# Fitting a minibinder to a MarR-family regulator

A surface that mixes hydrophobic side chains with carboxylates poses a chemical problem: a binder must cover the nonpolar patches without stranding charged groups away from water. The target here, a MarR-family DNA-binding transcriptional regulator from Eubacteriales, presents such a surface. All structures and binding effects described are computed, not measured.

Target sequence: MKQFLIKQIFATVFSLNNKIQEESNKLSGKITLRQFMLMLAVEHIPSGERSYNMLAKKLGTTKQNAKQLVESLQRKQYVCIEPHATDKRAVNISLTPAGLQAALEFAEASDGFLNRAAEKFTTEELEQLWALLKRFYAFDGIEMDGFDNHEEETE

Starting binder, 64 residues: MRETLDEMAGLERLSDERREEPGVRIFRYLLAVSWGGLPNPDPAEVARARRLLRRYLDYEAARQ

Here is the predicted structure of the unmutated complex.
């Protein structure tokens, strides 16, 4: 039973990710879901701590994939890359005003879809689902970095 | 963020350079509210931020 369930969950996560990407890529003619998530990761990492490794960790992907996403956004002039004054391994990445506008438009366009999906659940179910998914992510001992780390923006 | 919103409320008195900076800060704030995990944002502050950002964008479009 346990082996059957974990394999079903594995397959479900795969299909769900593809479905979300396909639906989300219809929301904007400017950026894809992967590009939006890269921009979101940039905004969740303090500017002095940004690196391709940190971006990849935040997104659960490879350093190579994170770098390709940054370069695609740079070509669209949605991100800006500056040399780091003191640490050459750090990448001083920021969103341009055009990039911030594109990200916010995507975020707002996704609200309808996300709100409809959320109506299928209670708050308690969403909390449990998120906790269980984080536990699954950490199967190898590496905890999910998440997008909820606002130590200075608390009440 | 209140300070940024107060700066934007005086938009006609700000230089173009100053208006750019507060507008960028409001973009970041609204993105953080929507996706950034900013728990329990003040709804009045969010609503004010959305109104002021819309005014900023309309003002910039009229200058082009």
């Amino acid at each position: 039973m346990k082996q059957f369930l974990i394999k079903q969950i594995f397959a479900t996560v795969f299909s769900l990710n593809n479905k979300i990407q396909e639906e989300s890529n219809k929301l904007s003619g400017k950026i894809t879901l992967r590009q939006f998530m890269l921009m979101l990761a940039v905004e969740h990492i303090p500017s002095g701590e940004r690196s391709y490794n940190m971006l990849a960790k935040k997104l659960g992907t490879t350093k190579q994939n994170a770098k390709q996403l940054v370069e695609s956004l740079q070509r669209k002039q949605y991100v800006c890359i500056e040399p780091h004054a003191t640490d050459k391994r750090a990448v001083n990445i920021s969103l341009t005003p055009a990039g911030l506008q594109a990200a916010l438009e995507f975020a707002e366009a996704s609200d309808g879809f996300l709100n409809r999906a959320a109506e299928k659940f209670t708050t308690e179910e969403l909390e449990q689902l998120w906790a269980l998914l984080k536990r699954f992510y950490a199967f190898d001992g590496i905890e999910m970095d998440g997008f909820d780390n606002h130590e200075e923006e608390t009440e | 963020m209140r300070e940024t919103l107060d700066e934007m409320a005086g938009l006609e008195r700000l230089s173009d350079e100053r208006r750019e900076e507060p507008g960028v800060r409001i973009f970041r704030y609204l993105l953080a509210v929507s996706w950034g995990g900013l728990p329990n944002p003040d709804p009045a502050e969010v609503a004010r931020a959305r109104r002021l950002l819309r005014r900023y964008l309309d003002y910039e479009a009229a200058r082009q």

Initially, the binder's first helix lays Val24, Phe27 and Leu30 against the target helix bearing Leu100 and Leu104, while binder Leu31 and Trp35 meet a patch around target Phe36 and Leu40. Salt bridges join binder Arg28 to target Glu43, and Arg50, on the binder's second helix, to target Glu108.

Each round mutates the template, the best design so far, and is compared with it.

## The middle of the first helix and the adjoining loop

Round 1 introduces L31H, S34E and R50S, and predicted binding is weaker. No reliable bound structure emerges, so explanations rest on the old contacts. Histidine replaces a leucine lying against target Phe36, Leu40 and Ala103, glutamate arrives near target Asp111, and the bridge to target Glu108 loses its arginine. Any of these could be costly.

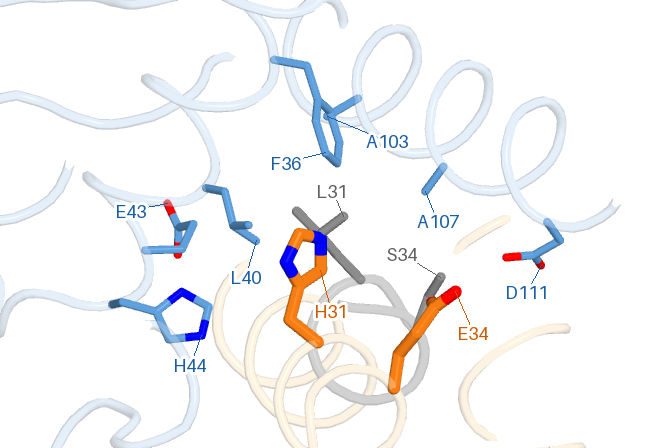
L31H and S34E, with old side chains gray, new ones orange, and target residues, including Phe36, Leu40 and Asp111, blue. Here and below, any dashes link polar atoms that lie close in one sampled model; the text goes by what most predictions agree on, which may be fewer bonds.

In round 2, F27H, L31W and S34T are predicted to diminish binding. The binder's placement is again uncertain. Histidine probably covers target Leu100 and Leu104 less well than phenylalanine, and tryptophan, though hydrophobic, may be too bulky for the space that binder Leu31 fills.

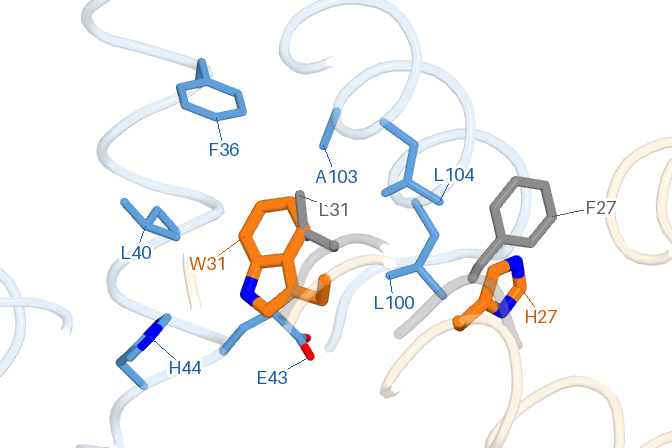
L31W and F27H beside target Phe36, Leu40, Leu100 and Leu104.

Round 3 combines L31H, G36F and G37V, giving much weaker predicted binding. The model cannot place this variant with confidence. In the template, both loop glycines graze target His44 and Phe147, so large replacements may crowd the target or strain the loop, on top of the added polarity at binder position 31.

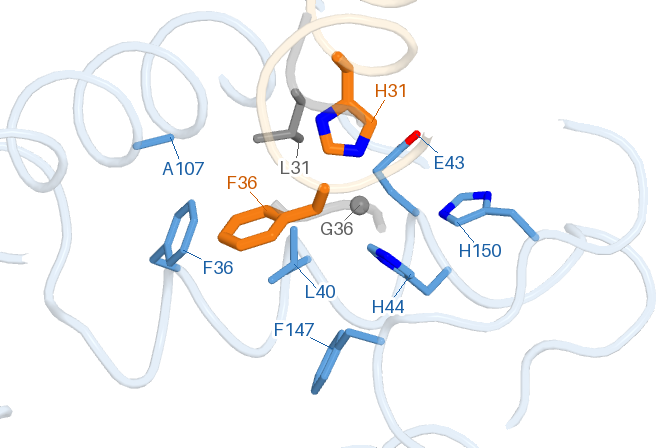
L31H and G36F, overlaid on the earlier design's pose, with target Phe36, Leu40, His44 and Phe147.

With F27L, W35L and G36Y, round 4 weakens predicted binding. There is no dependable complex to inspect, but leucine is unlikely to match the reach of binder Trp35 across target Phe36, Leu40, Ala107 and Leu114. The lost ring at binder position 27 and the added bulk in the loop may also matter.

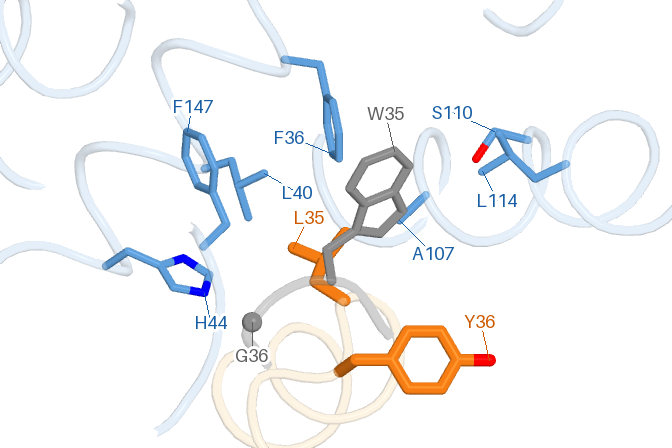
W35L and G36Y near target Phe36, Leu40, Leu114 and Phe147.

Round 5 tries F27Y, L31E and G36I, which are predicted to diminish binding sharply. The bound arrangement is unresolved. Burying a carboxylate where binder Leu31 meets hydrocarbon would be expensive, and branched isoleucine may suit the loop poorly. The starting design remains the template.

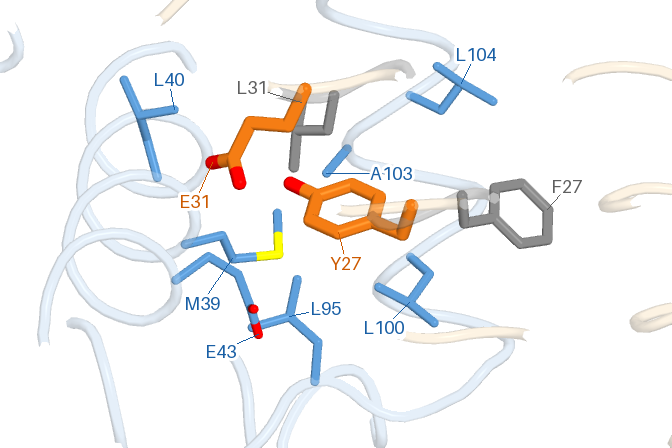
F27Y and L31E with target Leu40, Glu43, Leu100 and Leu104.

## The acidic rim and its neighbors

Round 6 brings R28S, S34Q and G37S, and predicted binding is stronger. Binder Ser28 trades the salt bridge with target Glu43 for a hydrogen bond. Where Ser34 hardly reached the target, Gln34 lies along target Leu104, Ala107 and Glu108 and hydrogen-bonds to Asp111. Binder Ser37 touches target Asp148, hydrogen-bonds to His44 and pairs its backbone with that of His150.

Binder Trp35 also gains a hydrogen bond to the backbone of target Phe147, although it and binder Leu31 give up some packing. Neutral hydrogen-bonding groups appear to suit this acidic rim, but no single mutation can take the credit. All three enter the template.

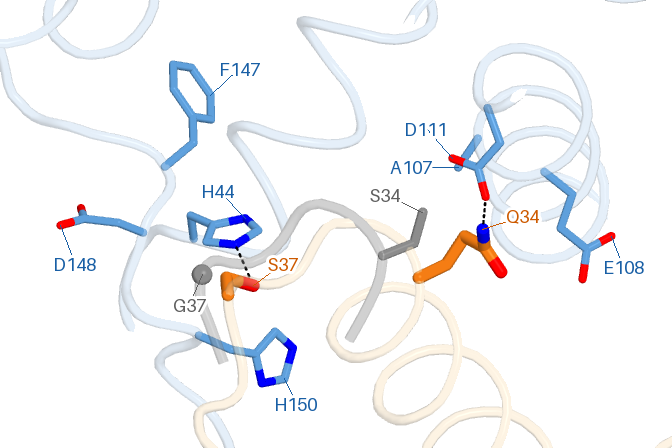
G37S and S34Q among target His44, Glu108, Asp111, Asp148 and His150.

Q34E, R50K and L57W, in round 7, are predicted to diminish binding. Binder Glu34 resembles glutamine in shape, but loses the hydrogen bond and sets a negative charge beside target Glu108 and Asp111. Binder Lys50 fails to keep the salt bridge. These changes apparently outweigh the new contact of binder Trp57 with target Gln101.

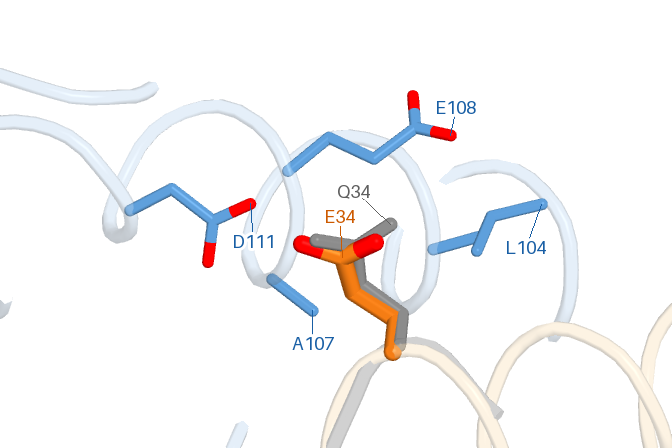
Q34E beside target Leu104, Ala107, Glu108 and Asp111.

Round 8 makes L30H, A32T and L57S, and predicted binding is far weaker. Without a trustworthy pose, the likely causes are a polar ring replacing binder Leu30 against target Leu104, and a branched side chain crowding the spot where binder Ala32 meets target His150.

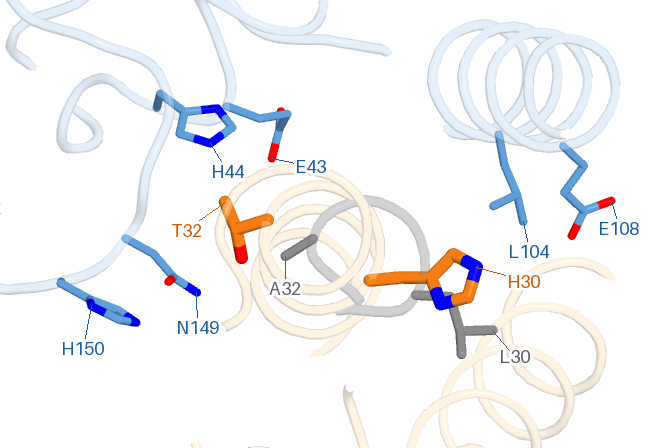
A32T and L30H near target His44, Leu104 and His150.

For round 9, S28E, L31M and L38I greatly weaken predicted binding. No convincing complex results. Glutamate could repel target Glu43, the partner of binder Ser28, and flexible methionine may fit against target Ala103 less well than leucine. Binder Leu38 has no stable contact to lose.

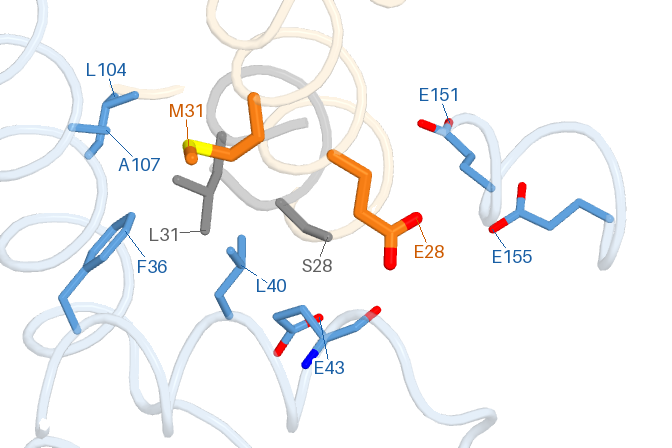
L31M and S28E with target Phe36, Leu40, Glu43 and Glu151.

## The face along target Pro97 to Asp111

Round 10 tests F27R, W35F and L38R; predicted binding is weaker. Binder Arg27 hydrogen-bonds to target Gln101 but leaves Leu104. Binder Phe35 still covers target Phe36 and Leu40, yet lacks the indole NH and loses the bond to the Phe147 backbone. Binder Ser37 also loses its backbone pairing, and a new contact between binder Arg38 and target Glu152 does not seem to compensate.

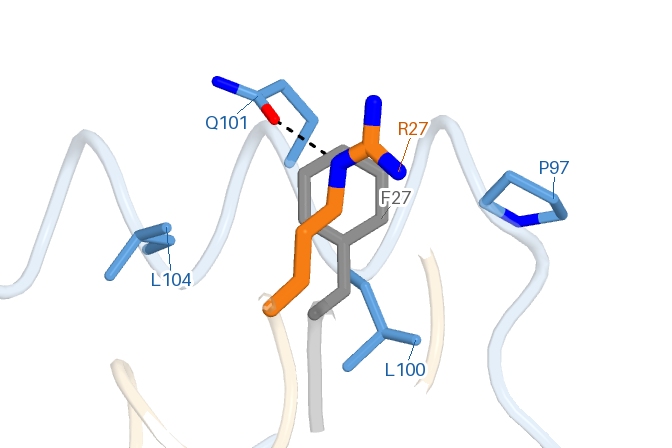
F27R facing target Pro97, Leu100, Gln101 and Leu104.

In round 11, F27W, S28E and L38M leave predicted binding essentially unchanged. Binder Trp27 exchanges target Leu104 for Pro97 and hydrogen-bonds to Gln101. Binder Glu28 reaches target Leu100 but sits near the like charges of Glu43 and Glu151, so gains and penalties may cancel. S28E is thus tolerable here, suggesting that it does not alone explain round 9. The round 6 template stays.

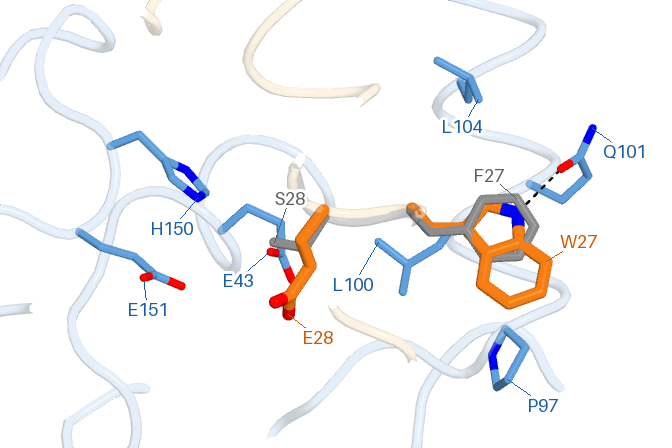
F27W and S28E with target Glu43, Pro97, Gln101 and Glu151.

Round 12 applies V24S, F27I and L53Y, which are predicted to boost binding. Binder Ile27 keeps target Leu100 and Leu104 while releasing Gln101, and binder Ser24 largely withdraws from target Pro97 and Leu100. Binder Tyr53 now rests on target Leu104, which the old leucine only brushed. Better coverage from the second helix may offset the smaller side chains on the first. This variant becomes the template.

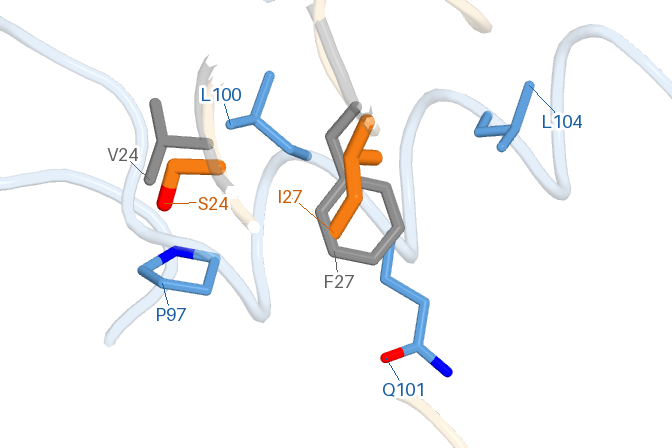
F27I and V24S alongside target Pro97, Leu100, Gln101 and Leu104.

S24N, R25A and Q34A follow in round 13, and predicted binding is much weaker. The binder has no well-defined placement. Of the binder residues replaced, only Gln34 has substantial contacts, including its bond to target Asp111, so its truncation is a plausible contributor.

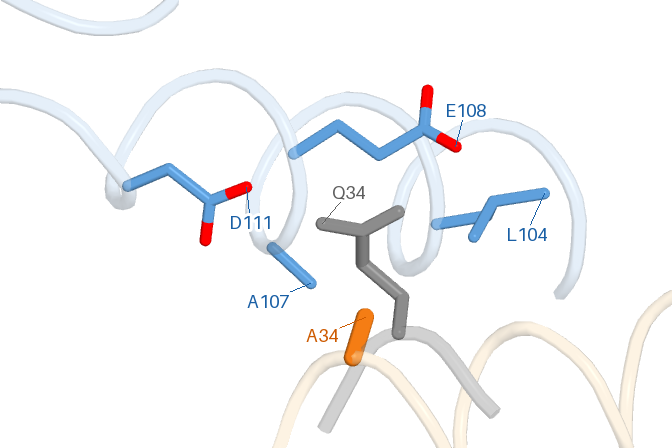
Q34A near target Leu104, Ala107, Glu108 and Asp111.

Round 14 substitutes G23A, R25E and Y29F, giving stronger predicted binding. The new methyl group of binder Ala23 meets target Pro97, as does binder Ile27 now, and binder Ser28 gains contact with target Leu100. Alanine may also steady the helix. Binder Glu25 and Phe29 make no lasting contact, though indirect effects are possible. All three are carried forward.

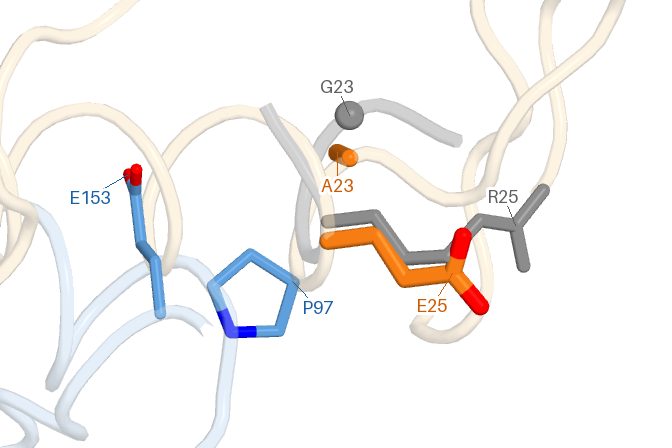
G23A and R25E with target Pro97 and Glu153.

In round 15, S24A, Q34A and L57Q are predicted to diminish binding. Binder Ala34 is too short to retain glutamine's packing and cannot replace its bond to target Asp111, supporting the reading of round 13. Binder Gln57 only skims target Gln101, where leucine had settled, and binder Ala23 loses target Pro97.

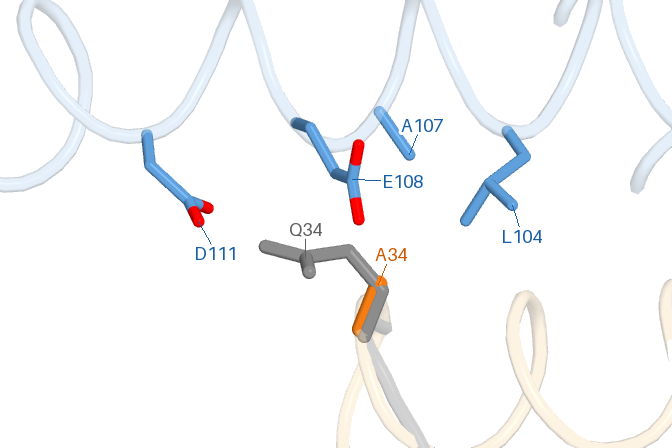
Q34A opposite target Leu104, Ala107, Glu108 and Asp111.

Round 16 carries G10I, A23F and I27L, and predicted binding is weaker. Despite its size, binder Phe23 loses the contact alanine made with target Pro97. Binder Leu27 no longer reaches target Leu104, hinting that branching matters even between isomers. Binder Ile10 stays off the interface, and the salt bridge from binder Arg50 disappears.

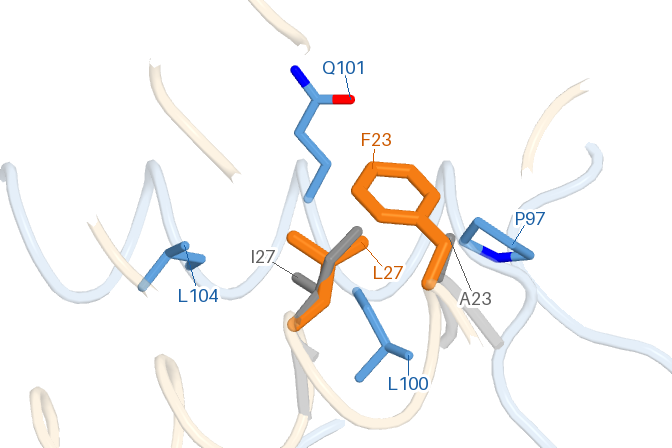
I27L and A23F by target Pro97, Leu100, Gln101 and Leu104.

## The second helix

Round 17 introduces Y53S, Y56L and L57S, which are predicted to diminish binding greatly. In the template, these binder positions together cover target Pro97, Gln101 and Leu104. Both serines now hydrogen-bond to target Gln101, while binder Leu56 makes no persistent contact. Small polar groups seem a poor exchange for broad packing here.

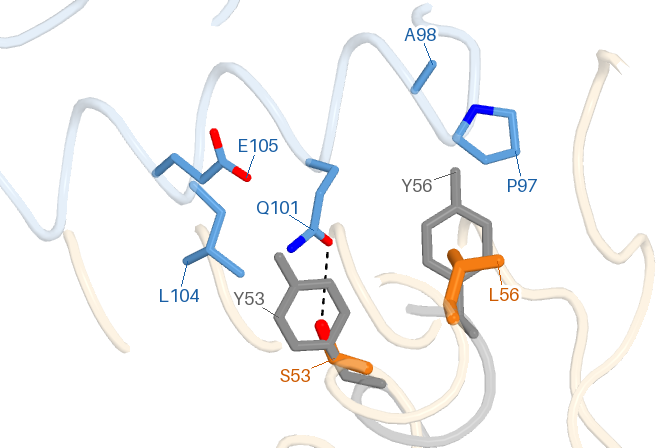
Y53S and Y56L across from target Pro97, Gln101 and Leu104.

## The whole interface

The round 14 template is the best design overall. Its predicted binding is far stronger than that of the start, and its modelled interface is moderately confident.

Final sequence: MRETLDEMAGLERLSDERREEPASEIISFLLAVQWGSLPNPDPAEVARARRLYRRYLDYEAARQ

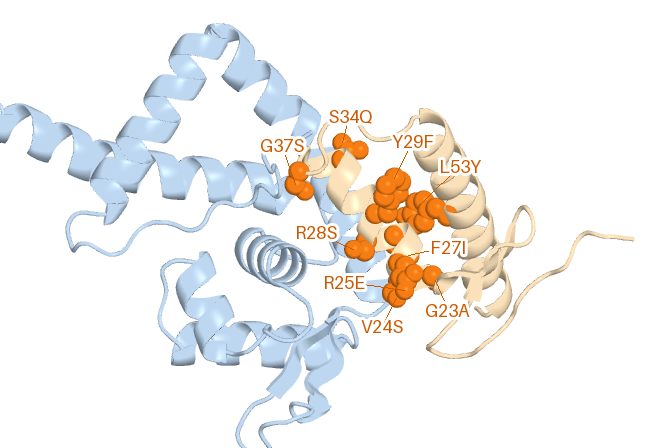
The final complex, with the target pale blue, the binder pale orange and side chains that differ from the start as orange spheres.

The predictions favor a hydrophobic center of well-fitted side chains: binder Ala23, Ile27, Leu30 and Leu31 along target Pro97, Leu100, Ala103 and Leu104. Binder Trp35 supplies both a ring for target Phe36 and Leu40 and a hydrogen bond to the Phe147 backbone. The binder's large Tyr53, Tyr56 and Leu57 extend the coverage around target Gln101.

At the rim, they favor neutral hydrogen-bonding residues, with binder Ser28, Gln34 and Ser37 meeting target Glu43, Asp111 and His44 respectively, and binder Arg50 adding a salt bridge to target Glu108.

They disfavor designs with polar residues at binder positions 30 and 31, bulk at 23 or 36, alanine or glutamate at 34, or a pared-down second helix face. Because the mutations come in groups, each of these preferences remains an inference.